A binder to this site on TsaE, a tRNA threonylcarbamoyladenosine biosynthesis protein from Alphaproteobacteria, faced a mixed chemical problem. Nonpolar loop residues lay beside acids, bases and hydroxyls, so covering the greasy surface also meant finding partners for polar groups stripped of their water.

Target sequence: MSKTVTVSDQTGTEALAARLAAIAKPGDVILMHGTLGMGKSAFCRAFIRAVADNPHEEVPSPTFTLVQIYELDRLPVWHFDLYRLSDPEEIHELDIEDAFADAVSLIEWPDRLEYLTPENRLDIHIEPGSTPDGRVFILEPSGDDWVTRIDQLAGEGV

Starting nanobody sequence: QVKLEESGGGLVQAGGSLRLSCAASGRSISTFTMGWFRQTPGKERELVAAISGGGGITHYADSVKGRFTISRDNAKSTVYLQMNSLKPEDTAVYYCAAYDDDDEGEYWGPGTQVTVSS

Folding the sequences together gives this model.
């Protein structure tokens, strides 16, 4: 079920993000796992820029605000960083259920979701690669639709 | 490493204005998300305002909207908070914060006191 994608630099990270953005649709939830400095924010930025079709789209980290909403023409994207989330009630104040219903949710530090974690989702785990800027992305689909889309992505990415 | 240092705090009468500055050194902050937080004794630090690296996206706490303006000058590696129509409730220690999206590193200044007298 899992797919592993190895990239040698940030350009590779951006290409992977753009490929996932091209198949994304409303209601998708993408959970970004990785320790500090693994490229979660760089992936999210590239994803949003690809949806916006604008490589200059400004994508600041929502670490201070917890969420940044992008009302993009093709696909609304809500970008969450839950690192600073300390009180479970704060999740409800972010309107995350609205994002799950109507938008793509990109969620950094998703363990803070706990029981709110959707059954239909993509978990992306980012680990160090063989070079300083290289990364290994482990794509773990949950739910039949995600399994199908990730299988199709693997067939195209050769 | 990034070092942040706030300045511009002090005593001001209600209705007055202050401009806080946050000077950064060590590394370029031109792509960092920058923020101002404030804290009163016995309370948690709260976000006051935030600004994107390019300056195009800003956020404000509801309690300061229309009165405070965050801005940045990347050539000088400096972030500002213009505080107008100050109220006694704005009395706090104000902290500058920076977040490096790529390294996911977080940096804080030591804070500057703002005191608004009635």
């Amino acid at each position: 079920m899992s797919k592993t994608v190895t990239v040698s630099d940030q350009t590779g990270t951006e290409a992977l993000a753009a490929r996932l953005a091209a198949i994304a649709k409303p209601g998708d939830v993408i959970l970004m796992h990785g320790t500090l400095g693994m490229g979660k924010s760089a992936f999210c930025r590239a994803f949003i820029r690809a949806v916006a079709d604008n490589p200059h789209e400004e994508v600041p980290s929502p670490t201070f605000t917890l969420v940044q909403i992008y009302e993009l023409d093709r696909l609304p994207v809500w970008h969450f960083d839950l690192y600073r989330l300390s009180d479970p009630e704060e999740i409800h104040e972010l309107d995350i259920e609205d994002a799950f219903a109507d938008a793509v949710s990109l969620i950094e530090w998703p363990d803070r979701l706990e029981y709110l974690t959707p059954e239909n989702r993509l978990d992306i785990h980012i680990e160090p690669g063989s070079t300083p800027d290289g990364r290994v992305f482990i794509l773990e689909p949950s739910g039949d639709d995600w399994v199908t889309r990730i299988d199709q992505l693997a067939g195209e990415g050769v | 490493q990034v070092k942040l240092e706030e300045s511009g705090g002090g005593l001001v009468q209600a209705g007055g204005s202050l401009r806080l500055s946050c000077a950064a050194s060590g590394r370029s902050i031109s792509t960092f998300t920058m923020g101002w937080f404030r804290q009163t004794p016995g309370k948690e630090r709260e976000l006051v305002a935030a600004i994107s690296g390019g300056g195009g996206i800003t956020h404000y706490a509801d309690s300061v909207k229309g009165r405070f303006t965050i801005s940045r000058d990347n050539a000088k590696s400096t972030v500002y908070l213009q505080m107008n129509s100050l109220k006694p409730e704005d009395t706090a220690v104000y902290y500058c914060a920076a977040y490096d999206d790529d390294d996911e590193g977080e940096y804080w200044g030591p804070g500057t006191q703002v005191t608004v007298s009635s």

Residues are numbered sequentially along each chain, without an antibody numbering scheme. All structures were predicted by computer, and all outcomes were calculated from their interfaces rather than measured.

In the starting model, the binder's Thr33, Phe37, Leu47, Ala97 and Tyr99 gathered around the target's Phe64. Of the three binding loops, CDR2 met target Glu58 and Pro60, while an acidic CDR3 faced target Lys40, Arg45 and Arg84.

## Mutant 1: S52I

S52I, in CDR2, caused a large predicted loss. The serine had hydrogen-bonded to target Glu58 and rested against Pro60. Isoleucine touched target Pro60 and Thr65 but had no hydroxyl to offer, and the binder's Gly56 also lost its backbone bond to Glu58. Nonpolar contact apparently could not replace those bonds.

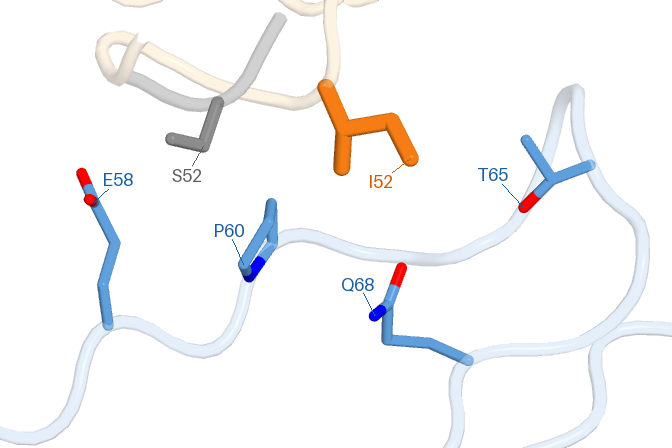
S52I, with the old side chain in gray, the new one in orange, and target Glu58, Pro60, Thr65 and Gln68 in blue. Each close-up shows one of several predicted models, with close polar atoms joined by dashes; the discussion ignores those that don't recur across predictions.

## Mutant 2: S52T

With S52T at the same position, predicted affinity also decreased sharply. Threonine kept a hydroxyl, yet the mutant could not be placed reliably on the target. Since threonine and isoleucine both branch at the beta carbon, the space beside target Glu58 and Pro60 may have been too tight for either.

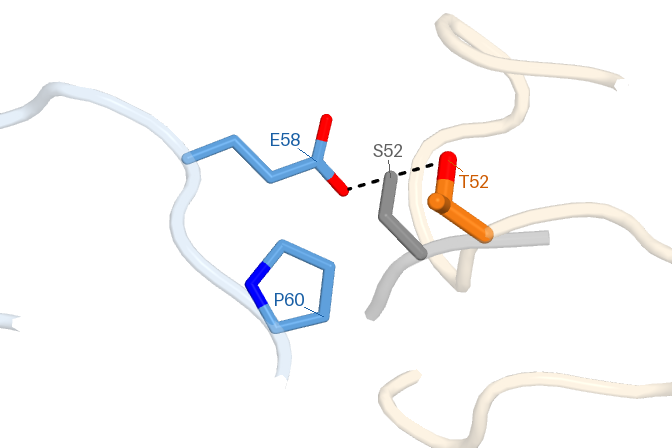
S52T beside target Glu58 and Pro60.

## Mutant 3: G55A

Adding a methyl group to CDR2 through G55A brought a large predicted loss. The glycine had only grazed target Glu58, and alanine's placement was uncertain, so contacts did not explain the result. The turn may have needed backbone angles that glycine adopts most easily.

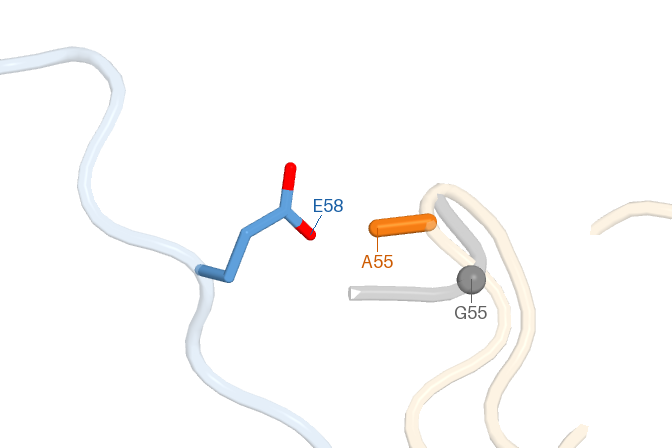
G55A near target Glu58.

## Mutant 4: G56T, D101H, E106K

Combining G56T in CDR2 with D101H and E106K in CDR3 greatly decreased predicted affinity. The original residues had supplied, respectively, a backbone hydrogen bond to target Glu58, a hydrogen bond to the Ser61 backbone and a salt bridge to Arg84. No dependable complex emerged, and no single mutation could be blamed.

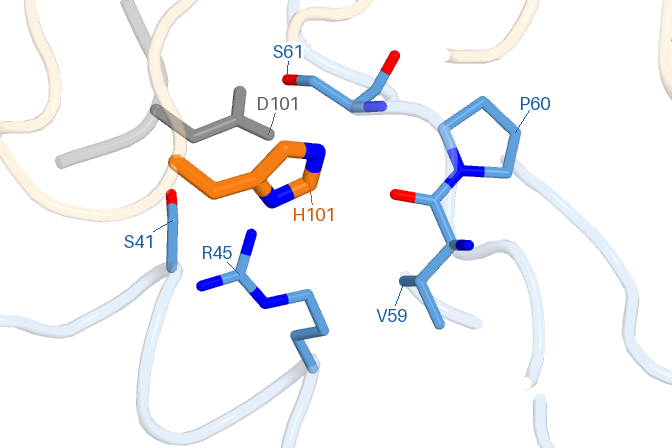
D101H among target Ser41, Arg45, Pro60 and Ser61.

## Mutant 5: E106R

The CDR3 charge reversal E106R gave a predicted gain and was carried forward. Glutamate had paired with target Arg84. Arginine instead formed a salt bridge with target Asp81, hydrogen-bonded to Thr63 and lay against Tyr83, suggesting that its flat guanidinium group suited several partners at once.

Elsewhere, binder Phe37 reached target Arg84, and binder Tyr99 gained a hydrogen bond to target Ser41. The binder's Asp101 exchanged its contacts with target Ser61 for packing against Ser41.

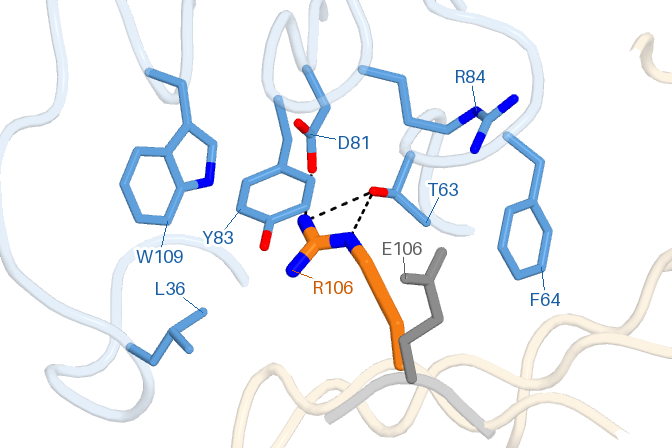
E106R among target Thr63, Asp81, Tyr83 and Arg84.

## Mutant 6: E104D

Shortening a CDR3 acid with E104D produced a large predicted loss against the best design so far. Glutamate had hydrogen-bonded to the backbones of target Gly37, Gly39, Lys40 and Ser41. Aspartate kept the salt bridge to Lys40 and touched Leu36, but of those backbone bonds only the one to Gly37 survived. With charge unchanged, reach was the likely difference.

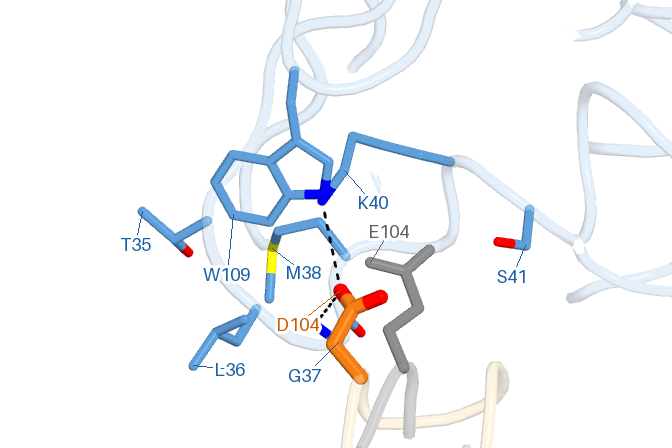
E104D beside target Leu36, Gly37, Lys40 and Ser41.

## Mutant 7: G53S, G54I, R106K

Predicted affinity decreased steeply when G53S and G54I in CDR2 accompanied R106K in CDR3. Binder Gly53 had brushed target Glu58, Gly54 had bonded to it through the backbone, and Arg106 had engaged target Thr63, Asp81 and Tyr83. The new contacts were unresolved, leaving a crowded turn and lysine's more limited bonding as possible causes.

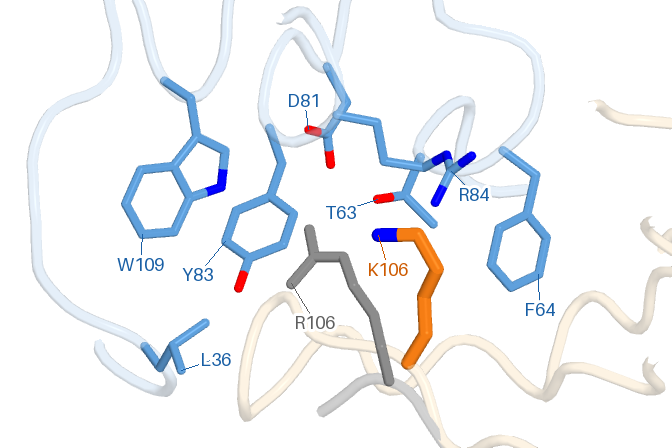
R106K, overlaid on the earlier design's pose, near target Thr63, Asp81 and Tyr83.

## Mutant 8: A97F

A97F, at the base of CDR3, led to a large predicted loss. Alanine's methyl group had already sat against target Phe64, so a second ring probably overfilled the space, although the mutant's model was too uncertain to confirm this.

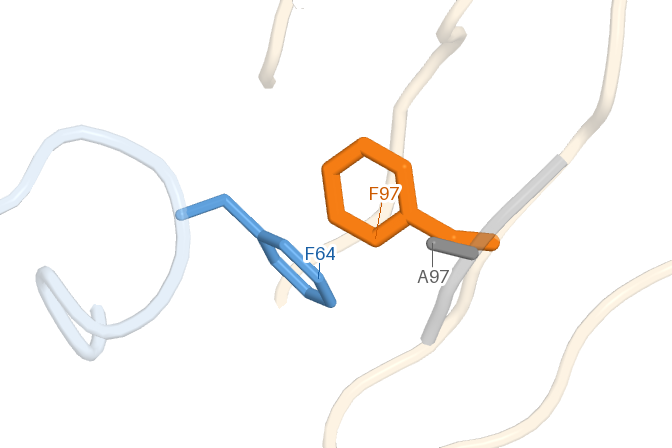
A97F next to target Phe64.

## Mutant 9: T33A, G55K, R106V

A large predicted loss followed T33A, G55K and R106V, one mutation in each CDR. The threonine had bonded to the target's Ser61 backbone and touched Phe64, the glycine had skimmed Glu58, and the arginine had paired with Asp81. Alanine and valine side chains could not supply those polar bonds, but the three effects were inseparable and the binding arrangement was unclear.

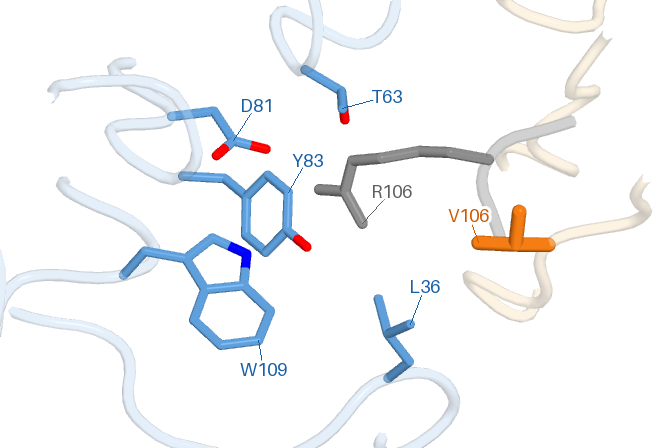
R106V near target Thr63, Asp81 and Tyr83.

## Mutant 10: Y99Q

Y99Q, in CDR3, decreased predicted affinity. Glutamine preserved tyrosine's packing against target Thr63 and Phe64 but lost its Ser61 contact and its hydrogen bond to Ser41. Nearby, binder Asp101 regained a bond to the target's Ser61 backbone while losing a salt bridge to Arg45, so the cost may have spread along the loop.

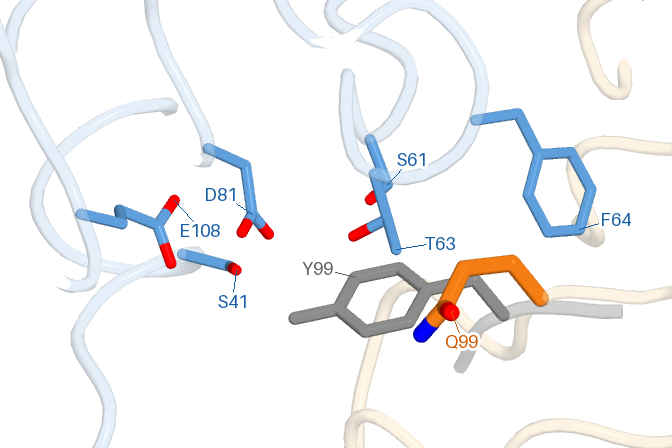
Y99Q among target Ser41, Ser61, Thr63 and Phe64.

## Mutant 11: A98F

Enlarging the neighboring CDR3 residue through A98F gave a large predicted loss. Alanine had scarcely met target Phe64, and phenylalanine could not be positioned with confidence. Lost contacts offered little explanation, though the bulk may have distorted the loop's base.

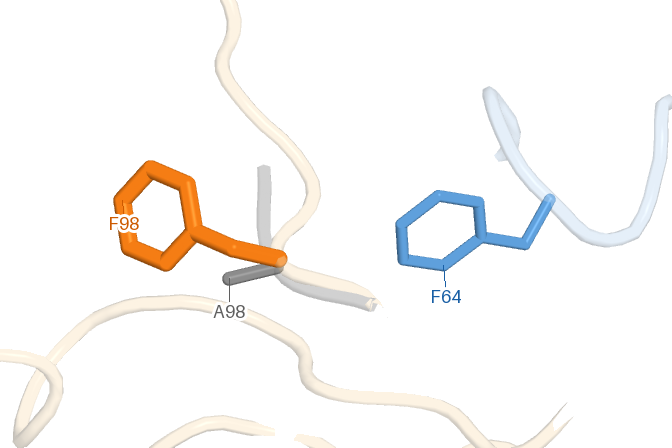
A98F, overlaid on the earlier design's pose, beside target Phe64.

## Mutant 12: Y99L

With Y99L in CDR3, predicted affinity decreased greatly, and no trustworthy arrangement was found. Leucine had neither tyrosine's flat ring for target Ser61, Thr63 and Phe64 nor a polar group for Ser41. Given glutamine's milder loss, hydrophobicity alone seemed insufficient here.

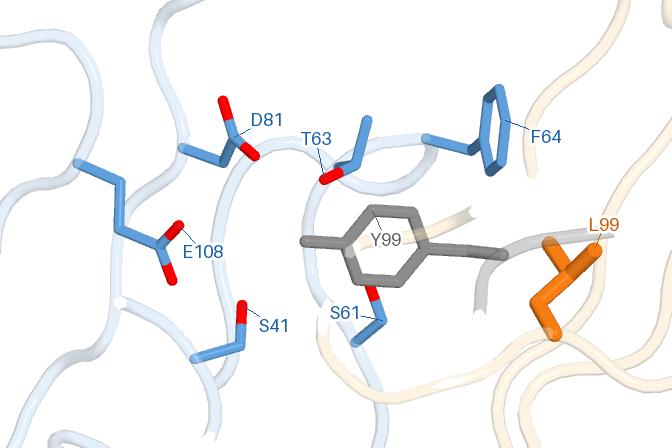
Y99L among target Ser41, Ser61, Thr63 and Phe64.

## Mutant 13: G105K

G105K, in CDR3, yielded a predicted gain and joined E106R in the best design so far. Neither glycine nor lysine touched the target consistently, so contacts did not account for it. Lysine may have restrained the loop or offset its negative charge.

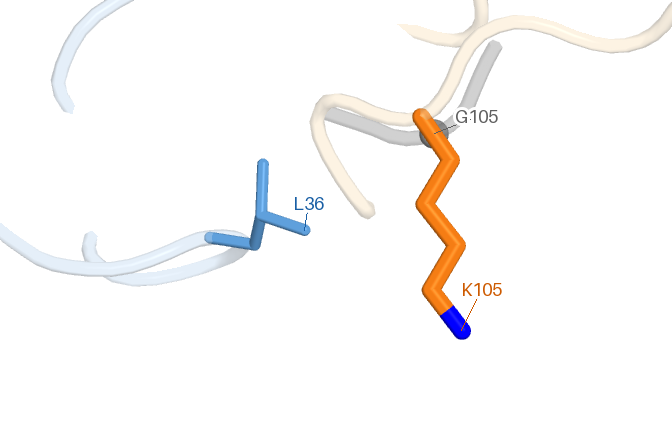
G105K with target Leu36.

## Mutant 14: S52R, G53K, G56Y

Together, the CDR2 mutations S52R, G53K and G56Y caused a large predicted loss. Binder Ser52 and the Gly56 backbone had hydrogen-bonded to target Glu58, with Gly53 at the edge of contact. The mutant had no reliable placement, and any attraction between the new bases and that acid was perhaps outweighed by bulk.

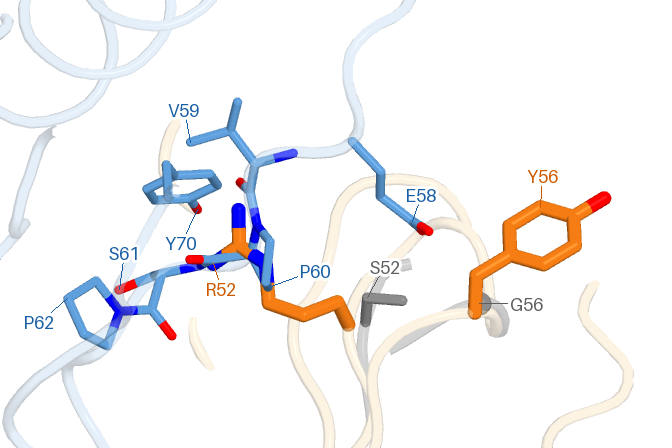
S52R and G56Y, overlaid on the earlier design's pose, near target Glu58, Pro60, Pro62 and Tyr70.

## Mutant 15: Y99H, D101Y, D103E

The CDR3 mutations Y99H, D101Y and D103E increased predicted affinity, and all three were kept. Histidine preserved the old ring's packing and hydrogen-bonded to target Ser61 in place of Ser41. Binder Tyr101 gave up aspartate's salt bridge to target Arg45, but contacted Ser41, Pro60 and Ser61 and hydrogen-bonded to His79 and Glu108. Binder Glu103 lost its predecessor's backbone bond to target Gly37.

Binder Asp102 and Glu104 gained hydrogen bonds to target Ser41 and Trp109, respectively, while binder Gly56 and Glu104 lost theirs to target Glu58 and Gly37. The new tyrosine's broad contact was a plausible contributor, but no mutant isolated it.

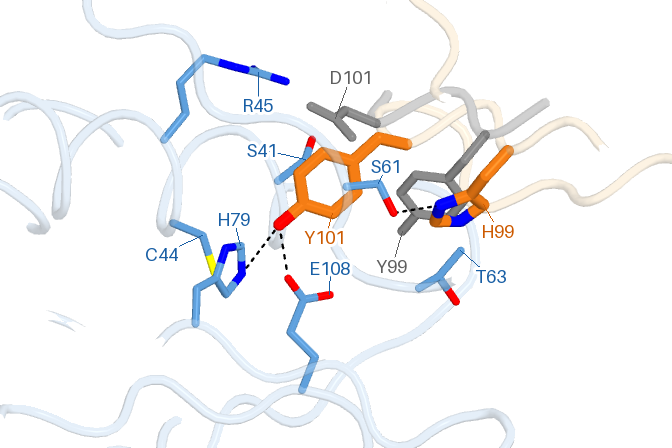
D101Y and Y99H among target Ser41, Arg45, Ser61, His79 and Glu108.

## Mutant 16: G35R, G53R, D102N

G35R in CDR1, G53R in CDR2 and D102N in CDR3 sharply decreased predicted affinity. The glycines had lightly touched target Phe64 and Glu58, respectively, while the aspartate had bonded to Ser41 and paired with Arg45. Crowding or the lost charge could have been responsible, but the model was too uncertain to tell.

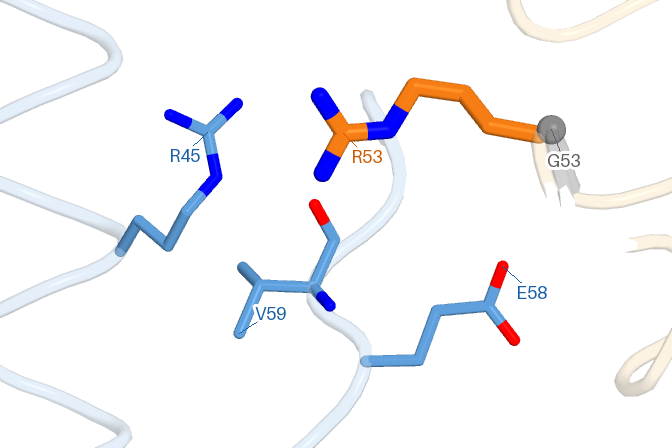
G53R, overlaid on the earlier design's pose, near target Arg45, Glu58 and Val59.

## The resulting design

Mutant 15 was the best overall. It carried Y99H, D101Y, D103E, G105K and E106R, with a confidently modelled interface and a large predicted gain over the start.

Final sequence: QVKLEESGGGLVQAGGSLRLSCAASGRSISTFTMGWFRQTPGKERELVAAISGGGGITHYADSVKGRFTISRDNAKSTVYLQMNSLKPEDTAVYYCAAHDYDEEKRYWGPGTQVTVSS

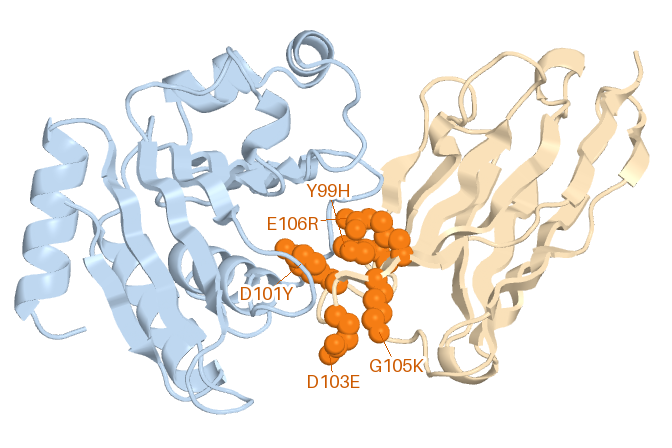
The whole final complex, with the target in pale blue, the binder in pale orange and the side chains changed from the start as orange spheres.

The predictions favored a binder that cupped target Phe64 with Thr33, Phe37, Leu47 and a small Ala97, alongside a polar aromatic residue at position 99. Against target Glu58 and Pro60, they favored a compact CDR2 with Ser52, Ile57 and the intervening glycines intact.

In CDR3, the preferred side chains combined reach with hydrogen bonding: arginine at 106 for target Thr63, Asp81 and Tyr83, and glutamate at 104, which ended beside target Leu36 and Trp109. Binder Tyr101 and Asp102 extended this network, though neither was tested alone, and Lys105 helped without a steady contact. The changes to avoid, by these predictions, were branching at binder position 52, side chains on the CDR2 glycines, large rings at 97 or 98, leucine or glutamine at 99, and a shorter acid at 104.